Target, a putative polyhydroxyalkanoic acid system protein from Atopomonas: MAIRIERDHALGLDEARNRAEQLAAKLAQKFDVRYRWEGNTLQFKRSGVDGKIDVAEHRIALFMSLGLMLAPLAGTIRGEIEKTLDQWLEE

Starting antibody Fv: VH: QVQLVQSGGGVVQPRRSLRLSCAASGFTFSDHSMHWVRQAPGKGLEWVAVIYRKGGDKYYADSVKGRFTVSRDNSKNTLYLQMNSLRAEDTSVYYCARRAIKPDPRTGRYIREHTWGQGTLVTVSS VL: QPVLTQPPSASGSPGQRVTISCSGSSSNIGITGINWYQQLPGTAPKLLIYSNKNRPSGVPDRFSGSKSGTSASLAISGLQSEDEAVYYCAALMLLDYIVMVFGGGTKLTVL

Predicted structure:
């Protein structure tokens, strides 16, 4: 099960990185995932989750691959991510 | 040209209701979150409400929560603010606003563009 | 208690540089960017600066913004009489949900 979400923004790189990390922290709290930065990409890696958030000057792109244990939650996870991005990037 | 044209203000007694309208043109209305901001006479700006483009998510300032309802009719390109149980402290100029991004044709970068309506005075007076 | 604190007034002579401060906290300015709005007398507010330092189209580069920790600053160089206005800082505040907050405004007088 794959989640792919992309959004344009006018935050610039530094603020977009801050917002991306707040999203990652929210996911970590809610879905027990851990994350780290690799350049301008947040990487998620845990048993059952593999994903990234690519942060650029004017765009954010999120990809997540969910394993069998989390696949039933894919709709909920997508919805929470889209809601968060829509709220935080429209500032 | 992006425009937000407001209507529906006026003088109203306390505990009565009033509905404000904000007619949008020059952009795809359904693609944008919309805001209400108010300013009491001689005072500063106070954010009132937002309605997001997806799911109809709505958020309100504590000062109006439970009394005001923001809504939109995408088929009419119109934003609304229903104000119930009005109080004297609700007396303000009410602005609708769009917050958006667009590509800057000179640089190719995205820039922030905000458009505000002209403002509508609401006076709550006994 | 305003979440964002601005001085109530500022002044300067034509040609001078004026700075307007905005103080917040780690829960707003420290997490989100800050916008600045200009409100000329009798008009709706206008976005002047977004995301700490960026100018929308049509805003001259004599307006500049910066952020340091939980404080932000708007600087106006080459002060002109048409800059006489009220200036508001604004940020997102993360409570149980996202809300927008404004500072109290700074009335700039051009002497």
């Amino acid at each position: 099960m794959a989640i792919r979400i992309e959004r344009d923004h006018a935050l610039g790189l530094d603020e977009a990185r801050n917002r991306a990390e707040q999203l990652a922290a929210k996911l970590a709290q809610k879905f027990d995932v851990r994350y780290r930065w690799e350049g301008n990409t947040l990487q998620f890696k845990r048993s059952g989750v593999d994903g990234k958030i690519d942060v650029a000057e004017h765009r954010i792109a999120l990809f997540m691959s969910l394993g069998l244990m989390l696949a039933p939650l894919a709709g909920t996870i997508r919805g929470e991510i889209e809601k968060t991005l829509d709220q935080w990037l429209e500032e | 040209q992006v425009q937000l044209v407001q209507s529906g203000g006026g003088v109203v007694q306390p505990r009565r209701s009033l509905r404000l309208s904000c007619a949008a043109s020059g952009f795809t209305f359904s693609d944008h979150s919309m805001h209400w901001v108010r300013q009491a006479p001689g005072k500063g700006l106070e954010w009132v409400a937002v309605i997001y483009r997806k799911g109809g998510d709505k958020y309100y300032a504590d000062s109006v929560k439970g009394r005001f309802t923001v809504s939109r009719d995408n088929s009419k390109n119109t934003l609304y603010l229903q104000m119930n149980s009005l109080r004297a402290e609700d007396t303000s100029v009410y602005y609708c606003a769009r917050r958006a991004i667009k590509p800057d044709p000179r640089t190719g970068r995205y820039i922030r563009e905000h458009t505000w309506g002209q403002g509508t005075l609401v006076t709550v007076s006994s | 208690q305003p979440v964002l604190t601005q001085p109530p007034s500022a002044s300067g002579s034509p040609g001078q540089r004026v700075t307007i401060s905005c103080s917040g906290s780690s829960s707003n300015i420290g997490i989100t960017g800050i916008n600045w709005y200009q409100q000329l007398p009798g008009t709706a507010p206008k976005l002047l600066i977004y995301s700490n330092k960026n100018r929308p189209s049509g805003v001259p580069d004599r307006f500049s913004g910066s952020k340091s920790g939980t404080s932000a600053s708007l600087a106006i160089s080459g002060l002109q009489s048409e800059d006489e206005a009220v200036y508001y800082c604004a940020a997102l505040m993360l409570l149980d949900y996202i809300v927008m907050v404004f500072g109290g405004g700074t009335k700039l007088t051009v002497l």

The site spans a stretch from D8 to Q22, a loop at E57 and H58, and the target's end from K83 to E91. Target residues have no prefix, while H: and L: mark the antibody's heavy and light chains, each numbered sequentially. All structures and outcomes here are predictions, so real binding may differ.

Problem: What does H:Y59K + L:N35G do to the starting design?

Solution: The variant underperforms in silico. The model cannot reliably place the antibody with or without these CDR-H2 and CDR-L1 edits, so contacts offer no explanation. The start remains the working design.

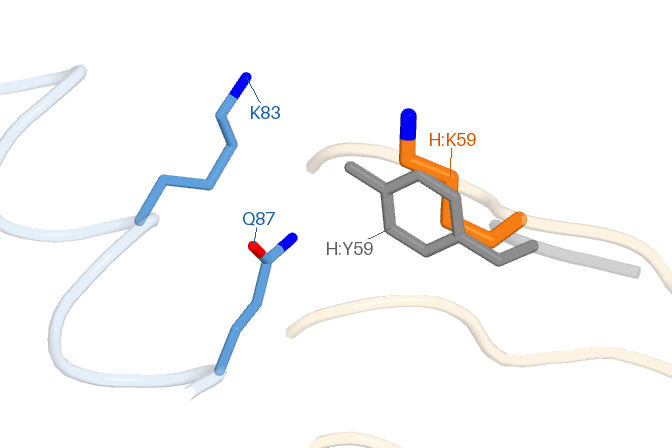
H:Y59K near K83 and Q87, with the old side chain gray, the new one orange and target residues blue. Only one of the repeated predictions is pictured each time, with dashes for its possible hydrogen bonds; some don't hold up in repeat predictions, and the text doesn't count them.

Problem: How does H:R99S + H:Y110M, both in CDR-H3, fare?

Solution: It comes out ahead in the prediction and becomes the working design. A defined pose emerges, with H:M110 resting against D8, A10 and H58, and H:S99 grazing E90. A smaller side chain at 99 and a flexible one at 110 may help the loop settle.

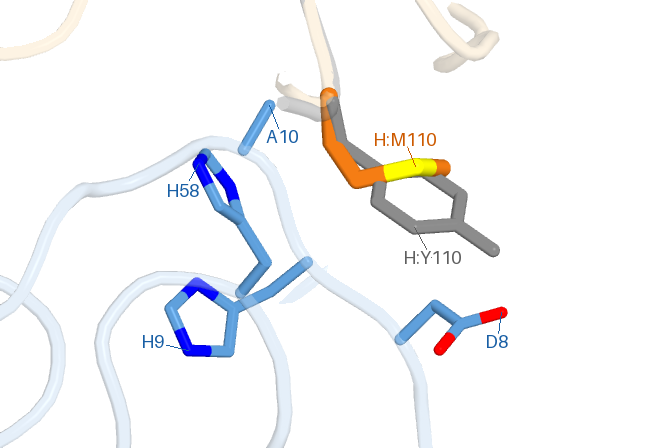
H:Y110M with D8, H9, A10 and H58.

Problem: What follows from L:T32N + L:N54Y?

Solution: The modelled interaction gets much stronger, and both edits carry forward. In CDR-L1, threonine only brushed E15 and R19, whereas asparagine hydrogen-bonds to R19 and Q22. In CDR-L2, a faint touch on A10 and L11 gives way to a tyrosine lying against G12 and hydrogen-bonding to E57. Glycine plausibly leaves room for the ring, though either edit could drive the gain.

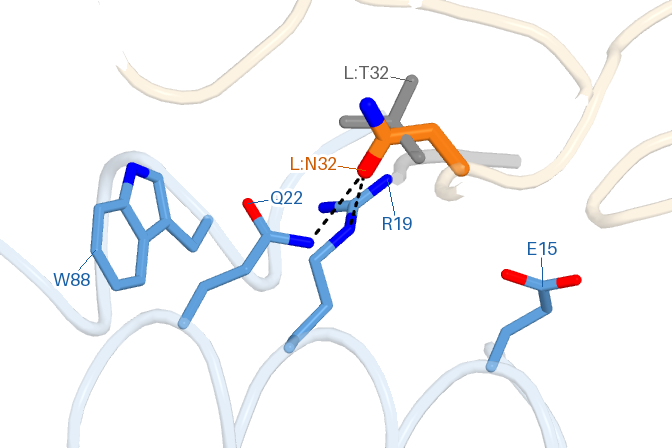
L:T32N with E15, R19, Q22 and W88.

Problem: What about L:N35S + L:Y50R?

Solution: This variant is far less likely to bind, by the model, and is dropped. L:N35 was only just reaching E91, while the framework residue L:Y50 leaned on A10. Now no reliable pose remains, perhaps because charged arginine is a poor partner for alanine's methyl group.

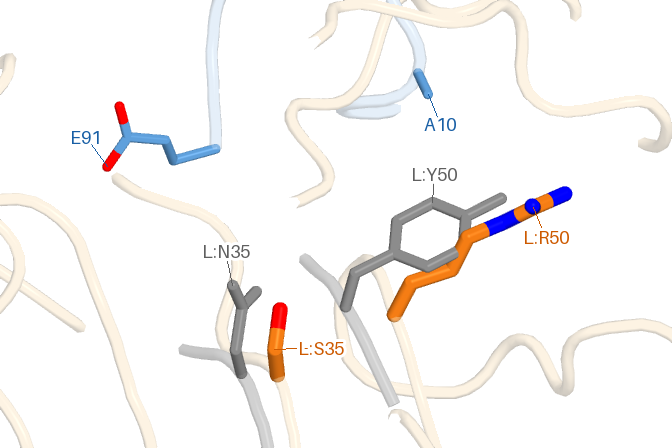
L:Y50R + L:N35S laid onto the earlier pose, with A10 and E91.

Problem: Where does H:I101F + L:N32T lead?

Solution: It outperforms in silico and is the new working design. In CDR-H3, phenylalanine covers D8, H9 and A10 as isoleucine did, possibly more fully. The restored L:T32 gives up its link to Q22 but nestles against R19 with a backbone hydrogen bond. Elsewhere, H:Y52 meets E90, H:D57 bonds to Q87 and H:S99 to E91, while H:R112 releases E91's backbone. Asparagine at L:32 is evidently dispensable here.

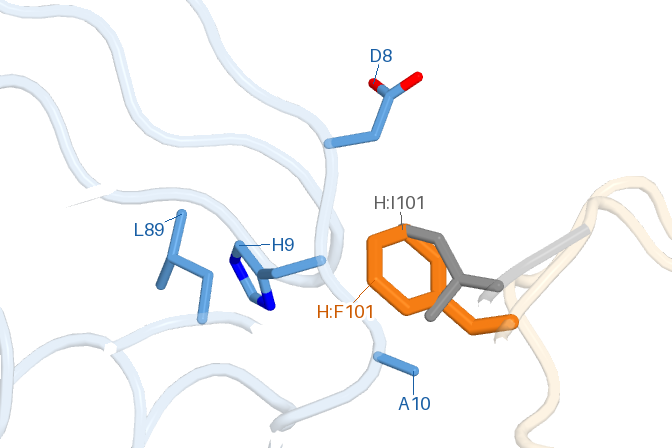
H:I101F with D8, H9, A10 and L89.

Problem: How does the model judge H:R112L + L:L94I?

Solution: It predicts much weaker binding, with no dependable pose. In CDR-H3, H:R112 made a salt bridge with E91 and a hydrogen bond to E90's backbone, and leucine's side chain can supply neither. In CDR-L3, isoleucine also changes the shape that fitted Q22 and W88. Neither edit stays.

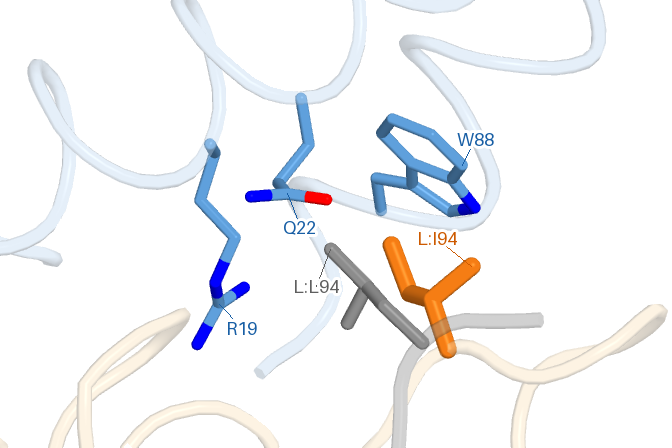
L:L94I laid onto the earlier pose, with R19, Q22 and W88.

Problem: What happens with L:I31N + L:T32N in CDR-L1?

Solution: The variant falls far behind in the prediction and is set aside. L:I31 skimmed the helix from E15 to Q22, and its replacement makes a backbone hydrogen bond to Q22. But position 32 loosens its hold on R19, L:I98 leaves W88, and H:S99 loses E91. New heavy-chain bonds to E90 and E91 apparently cannot compensate.

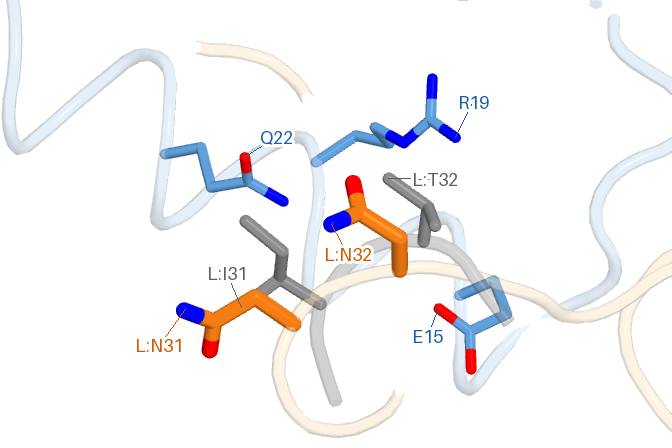
L:I31N + L:T32N with E15, R19 and Q22.

Problem: What is the effect of H:F101I + H:I111E?

Solution: The modelled interaction weakens, so the working design stands. Both CDR-H3 positions keep their partners: D8, H9 and A10 for 101, and a light touch on A10 for 111. H:S99 loses its E91 bond as H:S33 gains one to E90. The smaller side chain at 101 or added negative charge near an acidic site could be responsible.

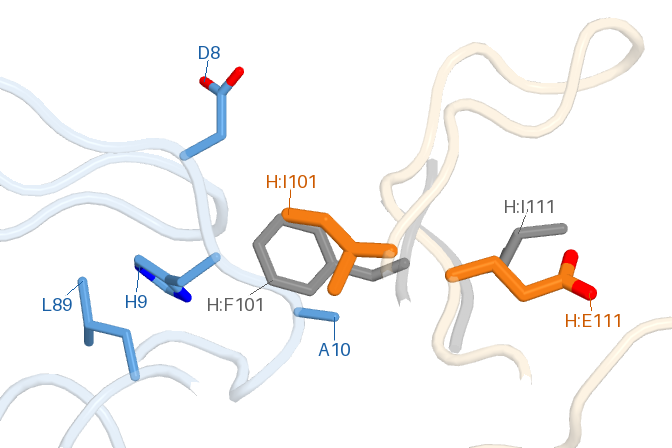
H:F101I + H:I111E with D8, H9, A10 and L89.

Problem: How does H:Y52I + L:L92M compare?

Solution: It underperforms badly in silico and is discarded. In CDR-H2, tyrosine spanned Q87 and E90, but the shorter isoleucine reaches only Q87. In CDR-L3, position 92 switches from E91 to W88. The H:D57 bond to Q87 and H:S99 bond to E91 also disappear, suggesting a poorer fit around the target's end.

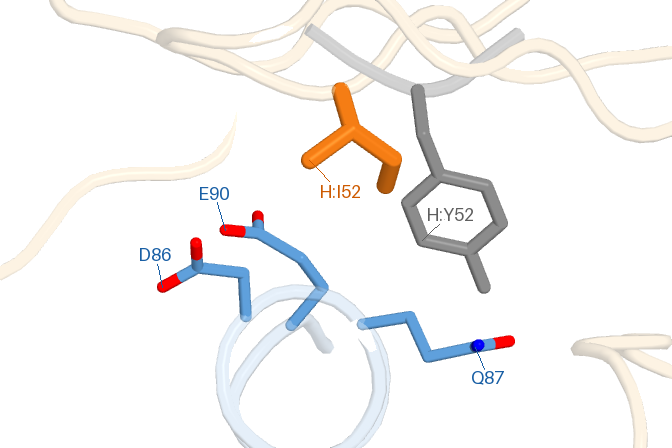
H:Y52I with D86, Q87 and E90.

Problem: What comes of H:R53P + L:L94V?

Solution: Binding is predicted to be far weaker, and the model no longer settles on a pose. Proline removes the salt bridges from H:R53 to D86 and E90 and may distort CDR-H2. Valine has less reach than leucine toward Q22 and W88. Both edits are left behind.

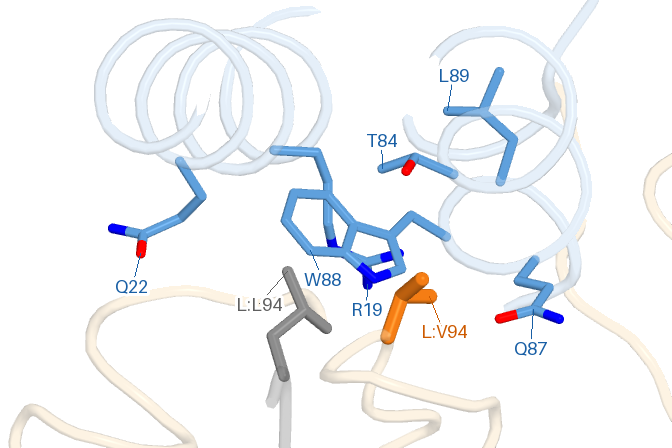
L:L94V laid onto the earlier pose, with R19, Q22, T84, Q87, W88 and L89.

Problem: What does H:I111L + L:I31F bring?

Solution: It comes out well behind in the prediction and is not kept. Position 111 still just grazes A10. L:F31 engages more than isoleucine did, pressing against Q22 and W88 and forming backbone hydrogen bonds to N18 and Q22. However, H:D57 loses Q87, H:R112 loses E90's backbone, and H:S99 shifts to E91's backbone. A local gain may be unsettling the other chain.

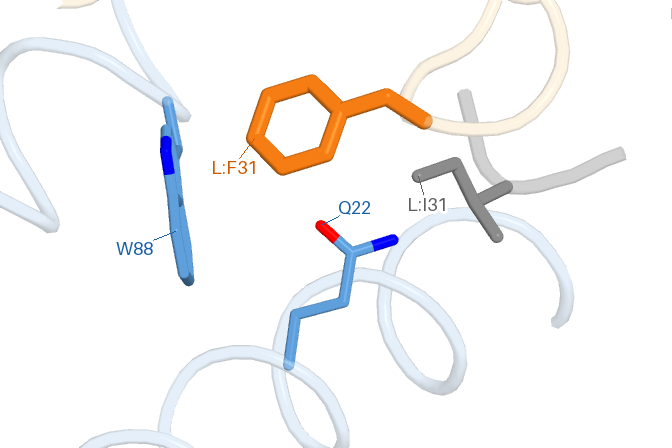
L:I31F with Q22 and W88.

Problem: How does CDR-H3 respond to H:S99D + H:F101W?

Solution: The variant is much less likely to bind, by the model, and has no trustworthy pose. Aspartate puts negative charge where serine hydrogen-bonded to acidic E91, which probably repels it. Tryptophan may also be too bulky for the D8 to A10 surface. The working design is unchanged.

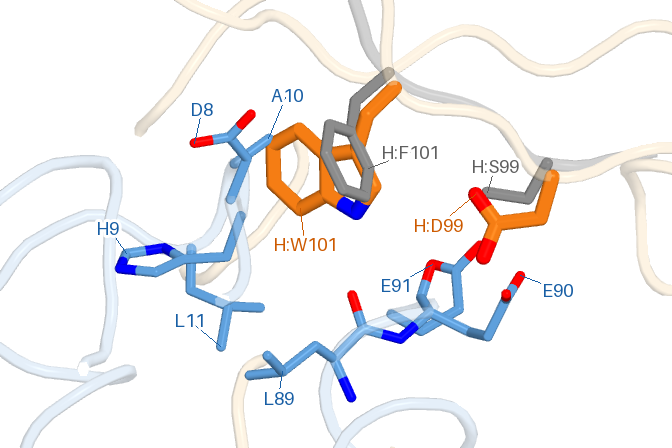
H:F101W + H:S99D laid onto the earlier pose, with D8 to L11 and L89 to E91.

Problem: What results from H:R53W + L:L95Y?

Solution: The modelled interaction weakens sharply, its geometry becomes uncertain, and the pair is dropped. Tryptophan cannot replace arginine's charge pairing with D86 and E90. In CDR-L3, L:L95 only brushed W88, and tyrosine might crowd that spot.

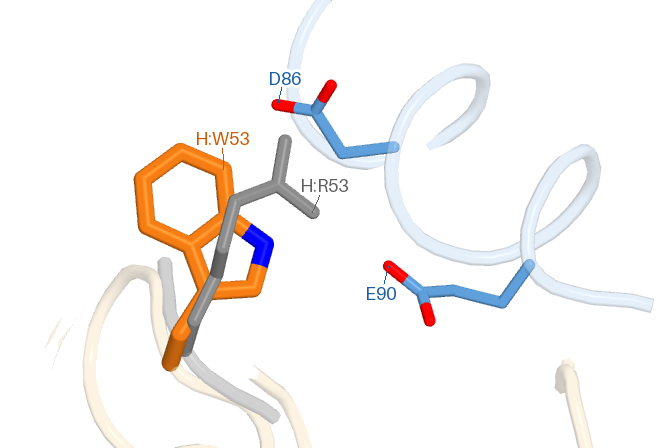
H:R53W laid onto the earlier pose, with D86 and E90.

Problem: How does H:Y59W + H:F101R turn out?

Solution: It trails far behind in silico and is not adopted. Position 59 stays at the fringe of Q87. H:R101 abandons D8 and H9, lying along A10 and L11 and bonding to the backbones of A10 and E91. The pose shifts: H:R112 pairs with E15, H:R53 loses D86, and H:S99 loses E91. Arginine seems to favor a different, poorer arrangement.

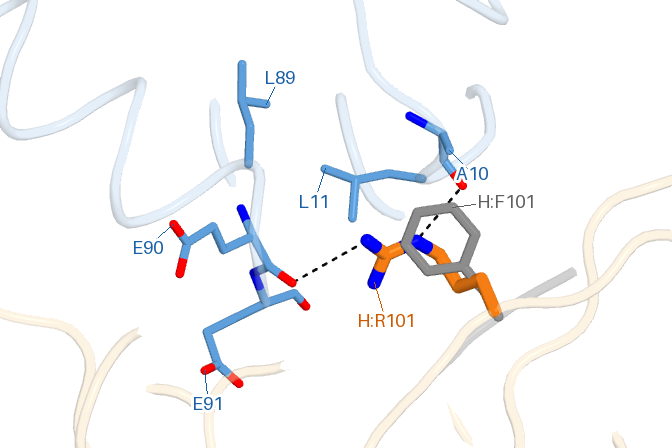
H:F101R with A10, L11, L89, E90 and E91, the old binder laid onto the new pose.

Problem: What does the model make of H:Y52I + H:M110Y?

Solution: It expects far weaker binding, so neither edit carries forward. H:I52 loses E90 and scarcely reaches Q87. H:Y110 adds hydrogen bonds to D8 and H58 but gives up methionine's contact with H9, and H:S99 again loses E91. Both variants with H:Y52I fare badly, which casts suspicion on that edit without isolating it.

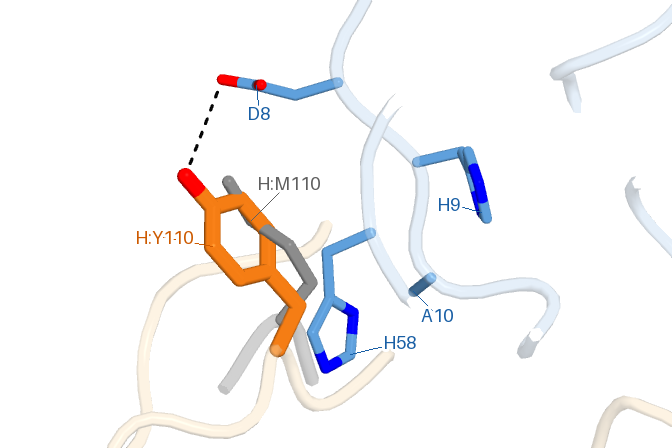
H:M110Y with D8, H9, A10 and H58.

Problem: What changes with H:Y52R + L:L94T?

Solution: The variant drops far behind in the prediction, with no convincing pose, and is rejected. Arginine might seem suited to E90, but lacks the flat ring that lay across Q87 and E90. Threonine offers Q22 and W88 less nonpolar surface than leucine did.

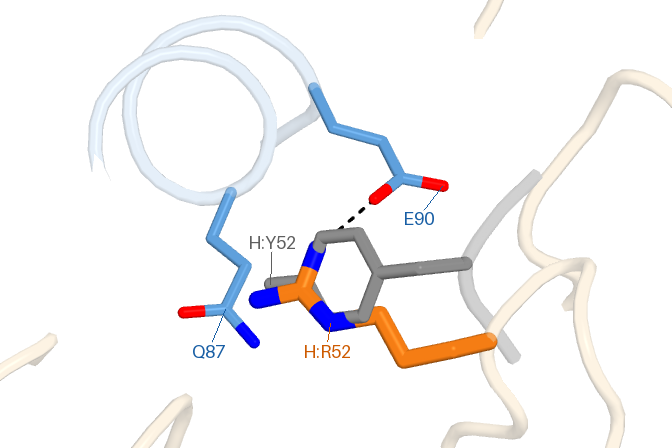
H:Y52R with Q87 and E90.

Problem: How does L:I31R + L:L94M perform?

Solution: It is predicted to bind more weakly and is not retained. L:R31 gains a backbone hydrogen bond to Q22, while L:M94 keeps W88 but loses Q22. H:S33 picks up E90, but H:Y52 leaves it, H:S99 loses E91, and L:T32 loses its bond to R19. The pose survives, hinting that methionine mimics leucine better than the beta-branched isoleucine, valine and threonine, although their accompanying edits differ.

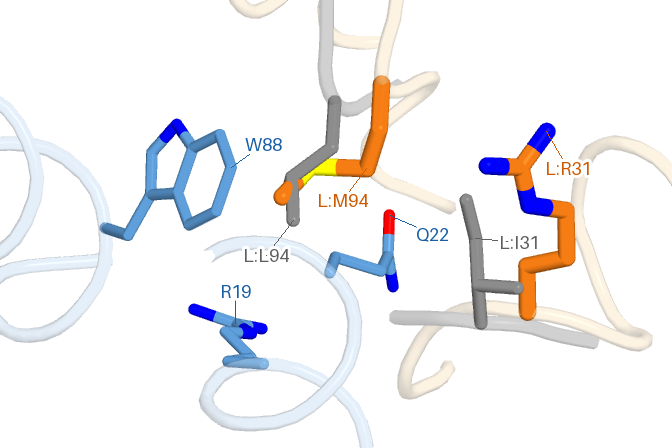
L:L94M + L:I31R with R19, Q22 and W88.

The best design overall carries H:R99S + H:I101F + H:Y110M + L:N54Y. It far outperforms the start in silico and has a confidently modelled interface.

Final sequence: VH: QVQLVQSGGGVVQPRRSLRLSCAASGFTFSDHSMHWVRQAPGKGLEWVAVIYRKGGDKYYADSVKGRFTVSRDNSKNTLYLQMNSLRAEDTSVYYCARSAFKPDPRTGRMIREHTWGQGTLVTVSS VL: QPVLTQPPSASGSPGQRVTISCSGSSSNIGITGINWYQQLPGTAPKLLIYSNKYRPSGVPDRFSGSKSGTSASLAISGLQSEDEAVYYCAALMLLDYIVMVFGGGTKLTVL

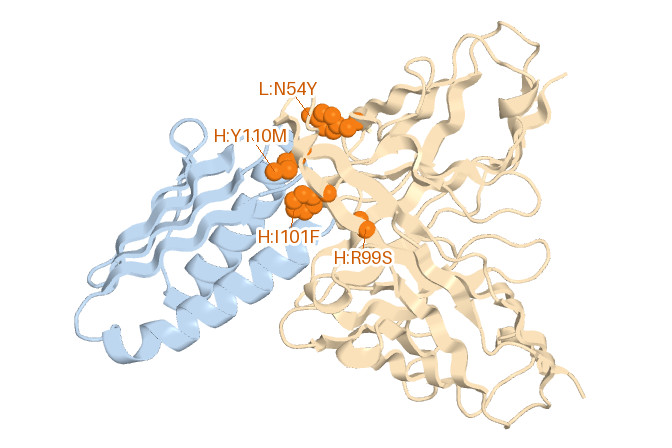
The final complex, with the target pale blue, the binder pale orange and side chains that differ from the start as orange spheres.

What does this target want? Since the edits come in pairs, individual preferences are inferences. At its acidic end, the predictions favor positive charge: H:R53 for D86 and E90, and H:R112 for E91. They also favor a small, neutral hydrogen-bond donor at H:99, whose link to E91 is lost or altered in many weaker variants. Nearby, the H:Y52 ring covers Q87 and E90, and H:D57 pairs with K83.

Along D8 to G12, the model prefers fitted, largely nonpolar surfaces: H:F101, flexible H:M110, L:Y50, and L:Y54 with its hydroxyl reaching E57. Leucines at L:92 and L:94, along with L:I98, cradle E91 and W88. L:T32 holds R19, while L:N52 and L:K67 engage E15.

The predictions argue against removing either heavy-chain arginine, adding acids at H:99 or H:111, replacing the tyrosines at H:52 and L:50, or putting beta-branched residues at L:94. They also discourage gaining contacts at L:31 at the expense of the heavy chain's hold on Q87, E90 and E91.